# A minibinder against a phage tail tip protein

The surface this binder covers is a patch of strands and adjoining loops on a phage tail tip protein J-related protein from Pasteurella multocida. An 87-residue minibinder meets it mainly through helices 3 and 4.

Target: MFEPLDTTTATAGLEKVRQVNVQADGDGIALSFETMTKHSAMVKYQIKLYKAGTFYKIYDDLTSPNYKFTGLPDGEYTAEIRAKNEQGQLSEAVTKSFNISFA

Starting binder: SNDIEYRILAKDDSPVARRLKDAWLQGMRYIKNGDYARAANIFAQIWTAFSQNRAKLKGISARDKRQFEKNSIYKLEWLQKKREAQQ

Computed backbone of the complex, before any changes:
């Protein structure tokens, strides 16, 4: 029941990531996405995970357009992926849901 | 009573900063009441809004902005541990 505080989000020249994909990868889940054609090498990424609708974990200042999650408990997850510019400002999120069940 | 993150927000008087301060206080009320799940959600929203509105927070130095963001990660990690301890 949390309301968004402020969804005014666009920053100059920083667009959302594209082609977000998740796959099983050995003992974990590999997330990948494509950078924008205008993203500089200085652009970083943030992944915010929610588990069952509640904040779970954040992975900030990632320098690669991919990340492998290991050790996540079983459950339903939603990832919010954002690009971050040199000033630390975030793009709008792209969301991707996945399920972990290593039974 | 006066977390360093709240004091950093107080250095700016924009509408965004005022909304973030109000949300910070609500998050602290959730912590006081033991509602760590709601606290974690609101602090995650605060961090996202802060980062997305960085340019509007002109009263806050670049160093303080980095401090706010780093300390917010520690608070979210702390809240995750508190939630796990409730099981």
């Amino acid at each position: 029941m949390f309301e968004p505080l402020d969804t005014t989000t666009a920053t100059a020249g920083l667009e959302k990531v594209r082609q977000v994909n998740v796959q099983a990868d050995g003992d974990g889940i590999a997330l990948s996405f494509e950078t924008m054609t205008k993203h500089s090498a200085m652009v970083k990424y943030q992944i915010k995970l929610y588990k069952a609708g509640t904040f779970y974990k954040i992975y900030d200042d990632l320098t690669s357009p991919n990340y492998k999650f290991t050790g996540l408990p079983d459950g339903e997850y939603t990832a919010e992926i954002r690009a971050k510019n040199e000033q630390g400002q975030l793009s709008e999120a792209v969301t991707k849901s996945f399920n972990i069940s290593f039974a | 009573s006066n977390d360093i993150e709240y004091r950093i927000l107080a250095k700016d008087d924009s509408p965004v900063a005022r909304r973030l301060k109000d949300a910070w206080l609500q998050g602290m009320r959730y912590i006081k009441n033991g509602d760590y799940a709601r606290a974690a959600n609101i602090f995650a929203q605060i961090w996202t809004a802060f980062s997305q509105n960085r340019a509007k927070l002109k009263g806050i130095s670049a160093r303080d902005k980095r401090q706010f963001e780093k300390n917010s990660i520690y608070k979210l990690e702390w809240l995750q541990k508190k939630r796990e301890a409730q099981q």

Every structure and binding effect here is computed, not measured. Each variant edits the binder and is compared with the running best.

## Helix 3 and its neighbours

Would you keep a variant with valine in place of Arg38, methionine in place of Asn41 and valine in place of Gln52? Arg38 has no steady contact. Asn41 hydrogen-bonds to the target's Phe55 backbone and rests on Thr54; Gln52 bonds to its Ser91 backbone and rests on Leu90. Drop it; predicted binding suffers. No reliable pose emerges, perhaps because two hydrogen-bonding side chains disappear.

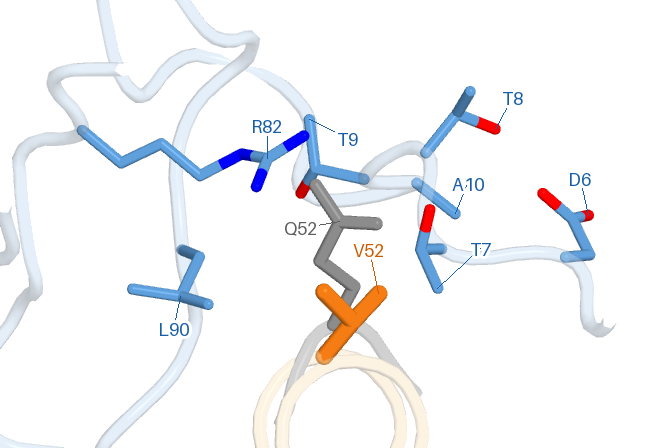
Valine (orange) in place of Gln52 (gray), with target residues in blue, including Arg82 and Leu90. In every panel, a dashed line is a polar contact in that particular model; the text counts only contacts that most of the models share.

Does binding improve with aspartate in place of Leu20, lysine in place of Ala40 and asparagine in place of Gln45? Leu20 has no steady contact, while the others graze target Phe55 and Phe2, respectively. No, predicted binding is reduced. The pose is uncertain, and such slight contacts do not explain why.

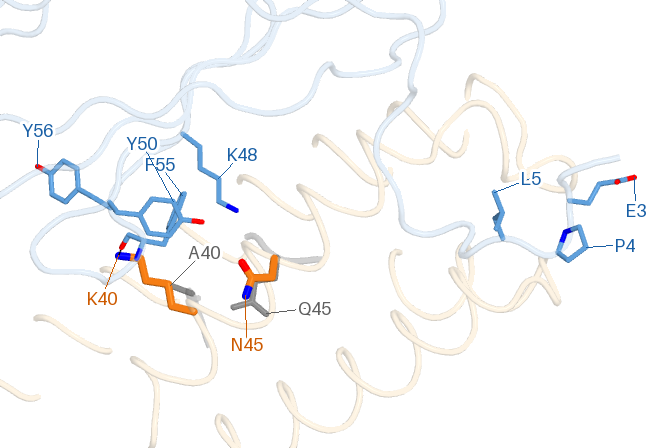
Lysine in place of Ala40 and asparagine in place of Gln45, with target Leu5, Tyr50 and Phe55.

How does a variant with methionine in place of Gln52 and leucine in place of Arg54 compare? Gln52 meets target Leu90 and Ser91; Arg54 bonds to the target's Gln87 backbone and lies against Gly88. It is predicted to bind more tightly, becoming the running best. Met52 nestles against target Ala10, Leu90 and Glu92, Leu54 covers Gly88 and Gln89, and binder Ser51 gains a backbone bond to Leu90. Nonpolar packing may suit this loop, though neither edit earns separate credit.

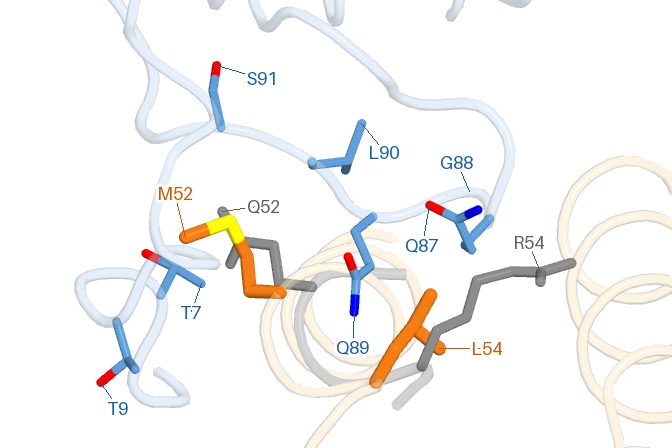
Methionine in place of Gln52 and leucine in place of Arg54, beside target Gln87 through Ser91.

Any penalty from tyrosine in place of both Asn41 and Gln45? Asn41 holds target Thr54 and Phe55; Gln45 now brushes target Pro4 and Leu5. Yes, a large predicted penalty, with no dependable pose. The rings may crowd the interface.

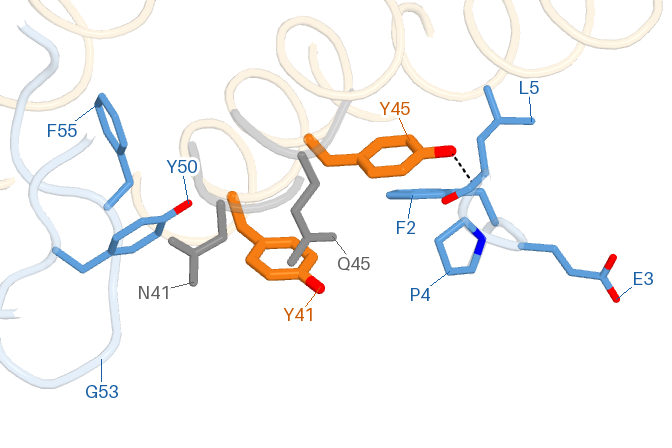
Tyrosine in place of Asn41 and Gln45, with target Pro4, Leu5 and Phe55.

Is binding diminished with arginine in place of Asn41, methionine in place of Gln45 and tyrosine in place of Ile46? The first two have the contacts just described, and Ile46 skims target Leu5. Yes, predicted binding falls sharply, and the binder cannot be placed confidently. Losing Asn41's hydrogen bond is a recurring suspect.

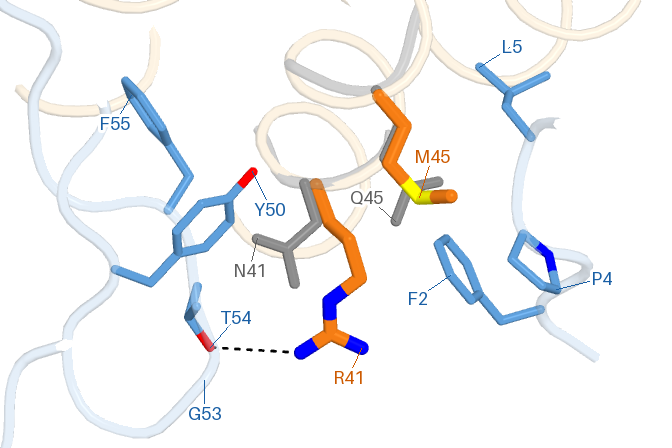
Arginine in place of Asn41 and methionine in place of Gln45, with target Leu5, Thr54 and Phe55.

Is isoleucine in place of Tyr30, with valine in place of Leu76, an upgrade? Tyr30 grazes target Met1 and Phe2; Leu76, on helix 4, leans on target Phe55. No, it is a steep predicted downgrade, without a trustworthy pose. Valine may fall short of the ring, or losing Tyr30 may unsettle the fold.

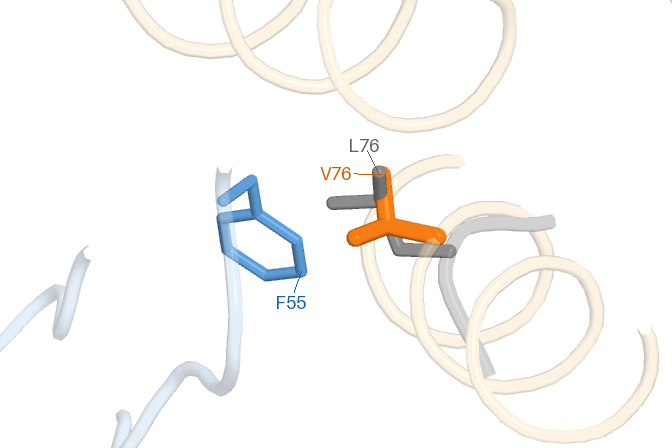
Valine in place of Leu76, beside target Phe55.

## Around the target's Lys48

Would you keep aspartate in place of Thr48, which hydrogen-bonds to target Lys48? Keep it; predicted binding improves greatly, making this the running best. Asp48 forms salt bridges with target Lys48 and Arg82, and binder Asn41 adds a bond to the target's Gly53 backbone. Pairing with two positive charges probably outweighs repulsion from the target's nearby Glu80.

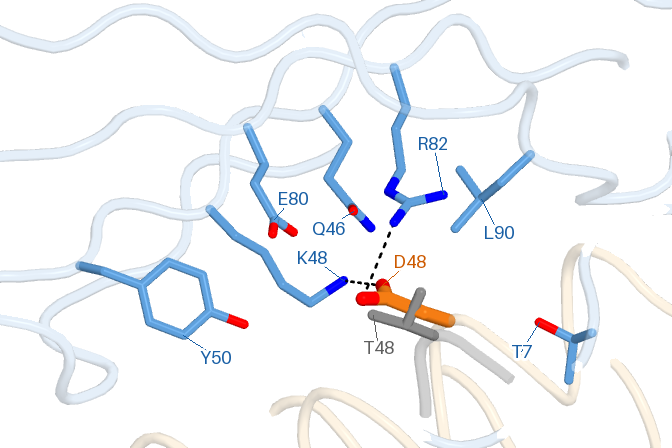
Aspartate in place of Thr48, with target Lys48, Glu80 and Arg82.

Is binding enhanced by proline in place of Ala37, aspartate in place of Trp47 and proline in place of Lys58? Ala37 brushes target Thr54, Trp47 lies on target Ile58 and Asp60, and Lys58 has no steady partner. Yes, predicted binding rises greatly, and all three edits carry forward. Asp47 forms a salt bridge with target Lys48, while helix 4 gains contacts along target Tyr56, Lys57 and Ile58. The prolines add no contacts but may stiffen the binder; the contributions cannot be separated.

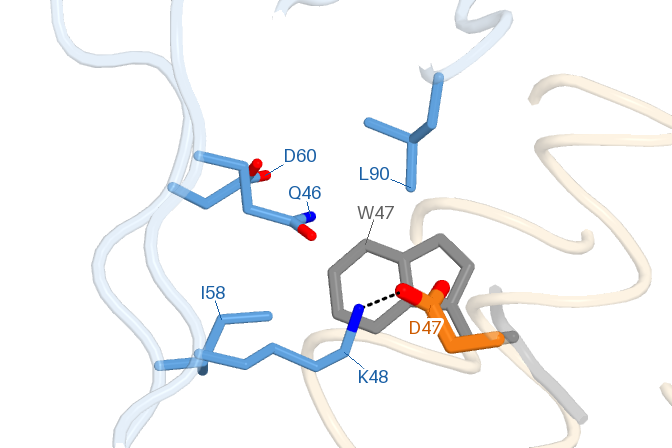
Aspartate in place of Trp47, with target Lys48, Ile58 and Asp60.

## Across helices 3 and 4

How does binding compare with glutamate in place of Asn41, alanine in place of Met52 and asparagine in place of Arg83? Asn41 and Arg83 bond to the target's backbone around Phe55, and Met52 covers its Leu90 and Glu92. Modelled binding is far weaker. Ala52 meets target Thr7 and Thr9 instead, Glu41 makes only glancing contact, and Asn83 has no steady partner. The lost backbone bonds are a plausible cause.

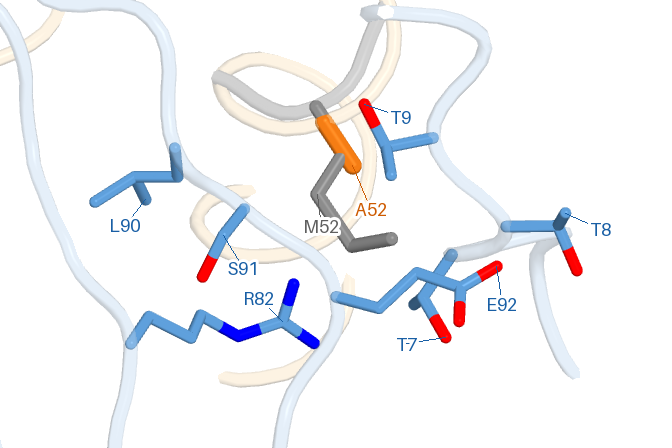
Alanine in place of Met52, with target Thr7, Thr9, Leu90 and Glu92.

Any penalty from aspartate in place of both Ala44 and Ser51? Ala44 sits against target Lys48 and Phe55; Ser51 pairs backbones with target Leu90. Yes, a heavy predicted penalty. Asp44 gains a salt bridge to target Lys48 and a hydrogen bond to Tyr50, but the pose shifts, Asp51 barely reaches Leu90, and Asn41 loses its bond to Gly53. The new pairings apparently cannot repay that disruption.

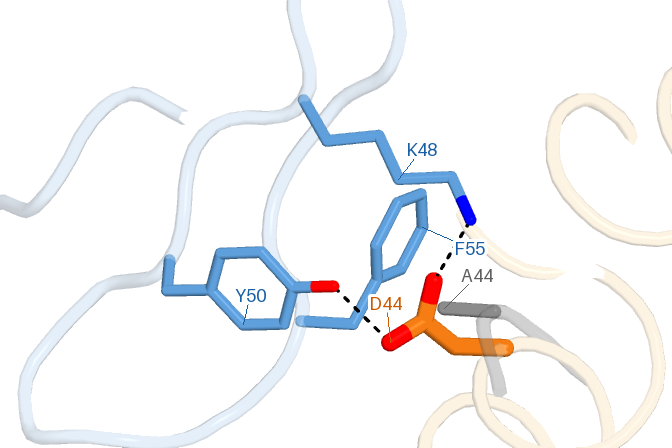
Aspartate in place of Ala44, with target Lys48, Tyr50 and Phe55.

Is binding diminished by lysine alone in place of Ala44, against target Lys48 and Phe55? Yes, it is predicted to weaken. Lys44 bonds to target Tyr50 and forms a salt bridge with Glu80, yet approaches the positive Arg82. Repulsion may contribute, and this spot may simply suit a small residue.

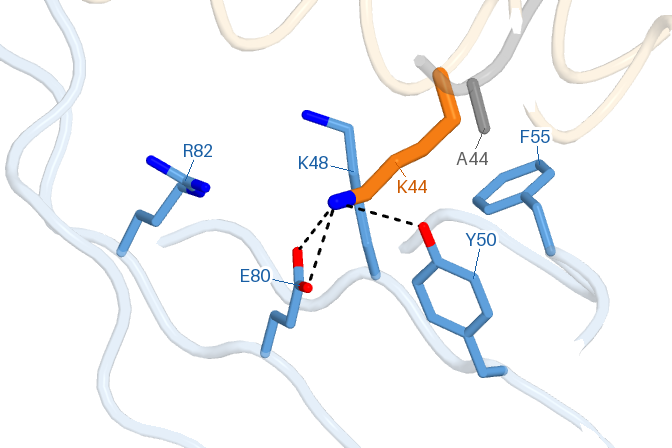
Lysine in place of Ala44, with target Tyr50, Glu80 and Arg82.

Is a variant with glutamine in place of Met52, arginine in place of Leu54 and isoleucine in place of Arg83 an upgrade? The old residues meet target Leu90 and Glu92, Gln89, and Phe55 and Tyr56, respectively. No, it is a major predicted downgrade. Gln52 bonds to target Arg82 and Arg54 to target Gln87, but Ile83 merely skims Phe55, and binder Glu69 loses its salt bridge to target Lys84. Losing Arg83's backbone bonds may matter, though two earlier edits are also reversed.

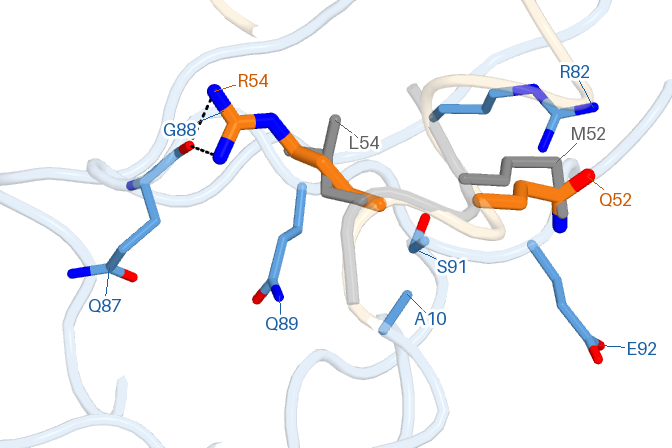
Glutamine in place of Met52 and arginine in place of Leu54, with target Arg82, Gln87 and Gln89.

## From the middle of helix 3 outward

Would you keep phenylalanine in place of Ala44 with leucine in place of Asp48? Ala44 touches target Lys48 and Phe55; Asp48 bridges its Lys48 and Arg82. Drop it; predicted binding suffers badly, and no convincing pose remains. Added bulk and lost charge pairing could both contribute.

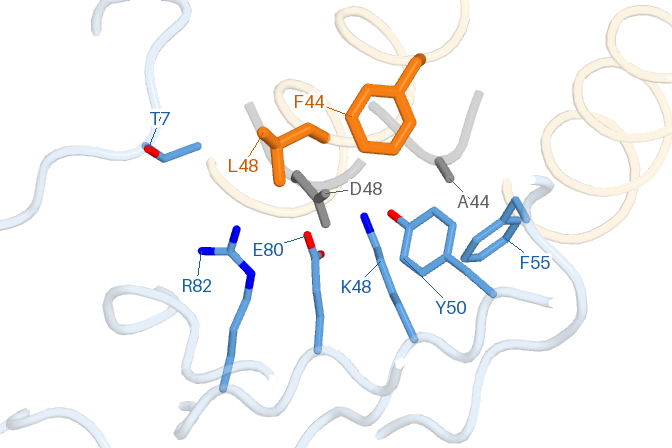
Phenylalanine in place of Ala44 and leucine in place of Asp48, with target Lys48, Phe55 and Arg82.

Does phenylalanine in place of Met52, which covers target Leu90 and Glu92, enhance binding? No, it reduces predicted binding. The ring meets target Thr7, Thr8, Ser91 and Glu92 but leaves Leu90, suggesting that fit matters more than nonpolar bulk.

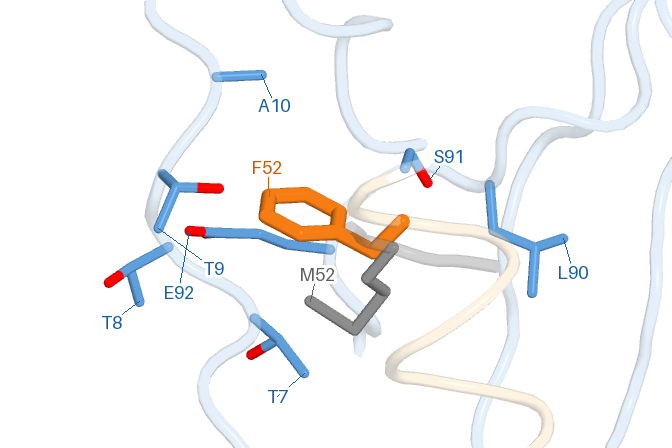
Phenylalanine in place of Met52, with target Thr7, Thr8, Leu90 and Glu92.

How does a variant with glycine in place of Asp47 and valine in place of Ile73 compare? Asp47 pairs with target Lys48, and Ile73 rests on target Asp60. It is predicted to bind about as well, and the running best stays. Gly47 only brushes target Leu90, while Val73 touches target Ile58 and Asp60. Either Asp47's salt bridge matters little or new packing offsets its loss.

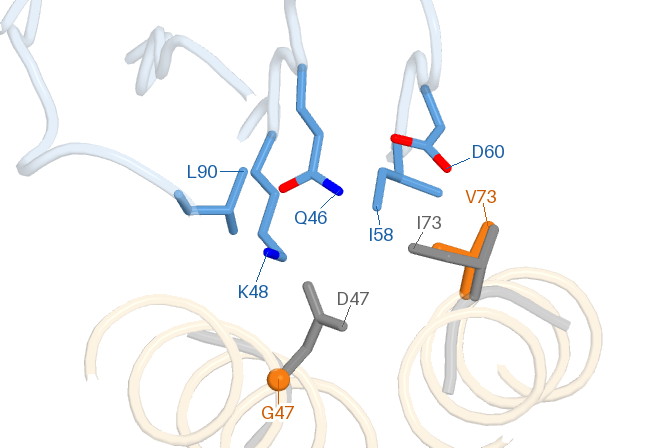
Glycine in place of Asp47 and valine in place of Ile73, with target Lys48, Ile58 and Asp60.

Any penalty from threonine in place of Met52, beside target Leu90 and Glu92? Essentially none is predicted, and no bonus either, so methionine stays. Thr52 retains only Leu90, which may be the contact that counts.

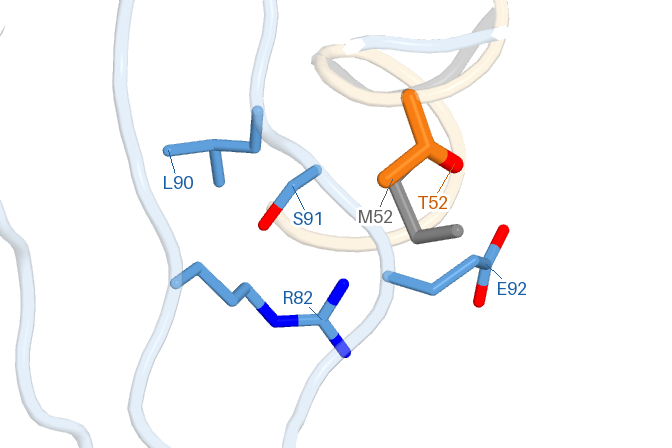
Threonine in place of Met52, with target Leu90 and Glu92.

## What the target wants

The best design carries Pro37, Asp47, Asp48, Met52, Leu54 and Pro58. It is predicted to bind far better than the start, with a confidently modelled interface.

Final binder: SNDIEYRILAKDDSPVARRLKDAWLQGMRYIKNGDYPRAANIFAQIDDAFSMNLAKLPGISARDKRQFEKNSIYKLEWLQKKREAQQ

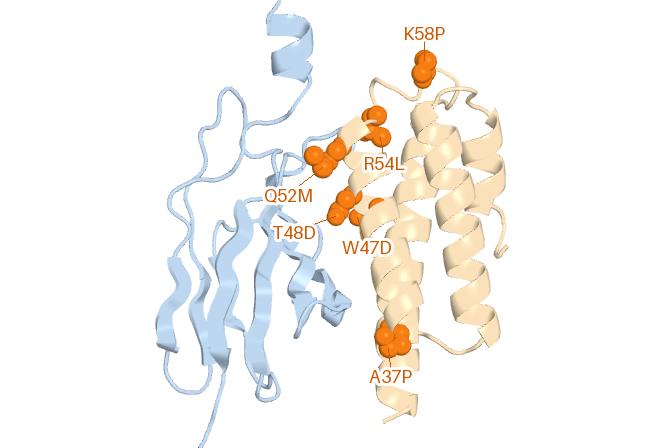
The final complex, with the target pale blue, the binder pale orange and changed side chains as orange spheres.

The predictions most clearly favor aspartate at binder position 48, between the target's Lys48 and Arg82. They also favor a small residue at 44 and a side chain at 52, methionine or threonine, that stays against target Leu90. Position 47 appears more flexible, accepting aspartate or, alongside Val73, glycine.

On evidence from combined edits only, they favor keeping Asn41 and Arg83 for the target's backbone around Phe55, Leu76 against that ring, and Ser51 and Leu54 along the target's Gln89–Leu90 loop. They disfavor bulk or charge at 44, phenylalanine at 52, and giving up backbone hydrogen bonds, even in exchange for a new salt bridge.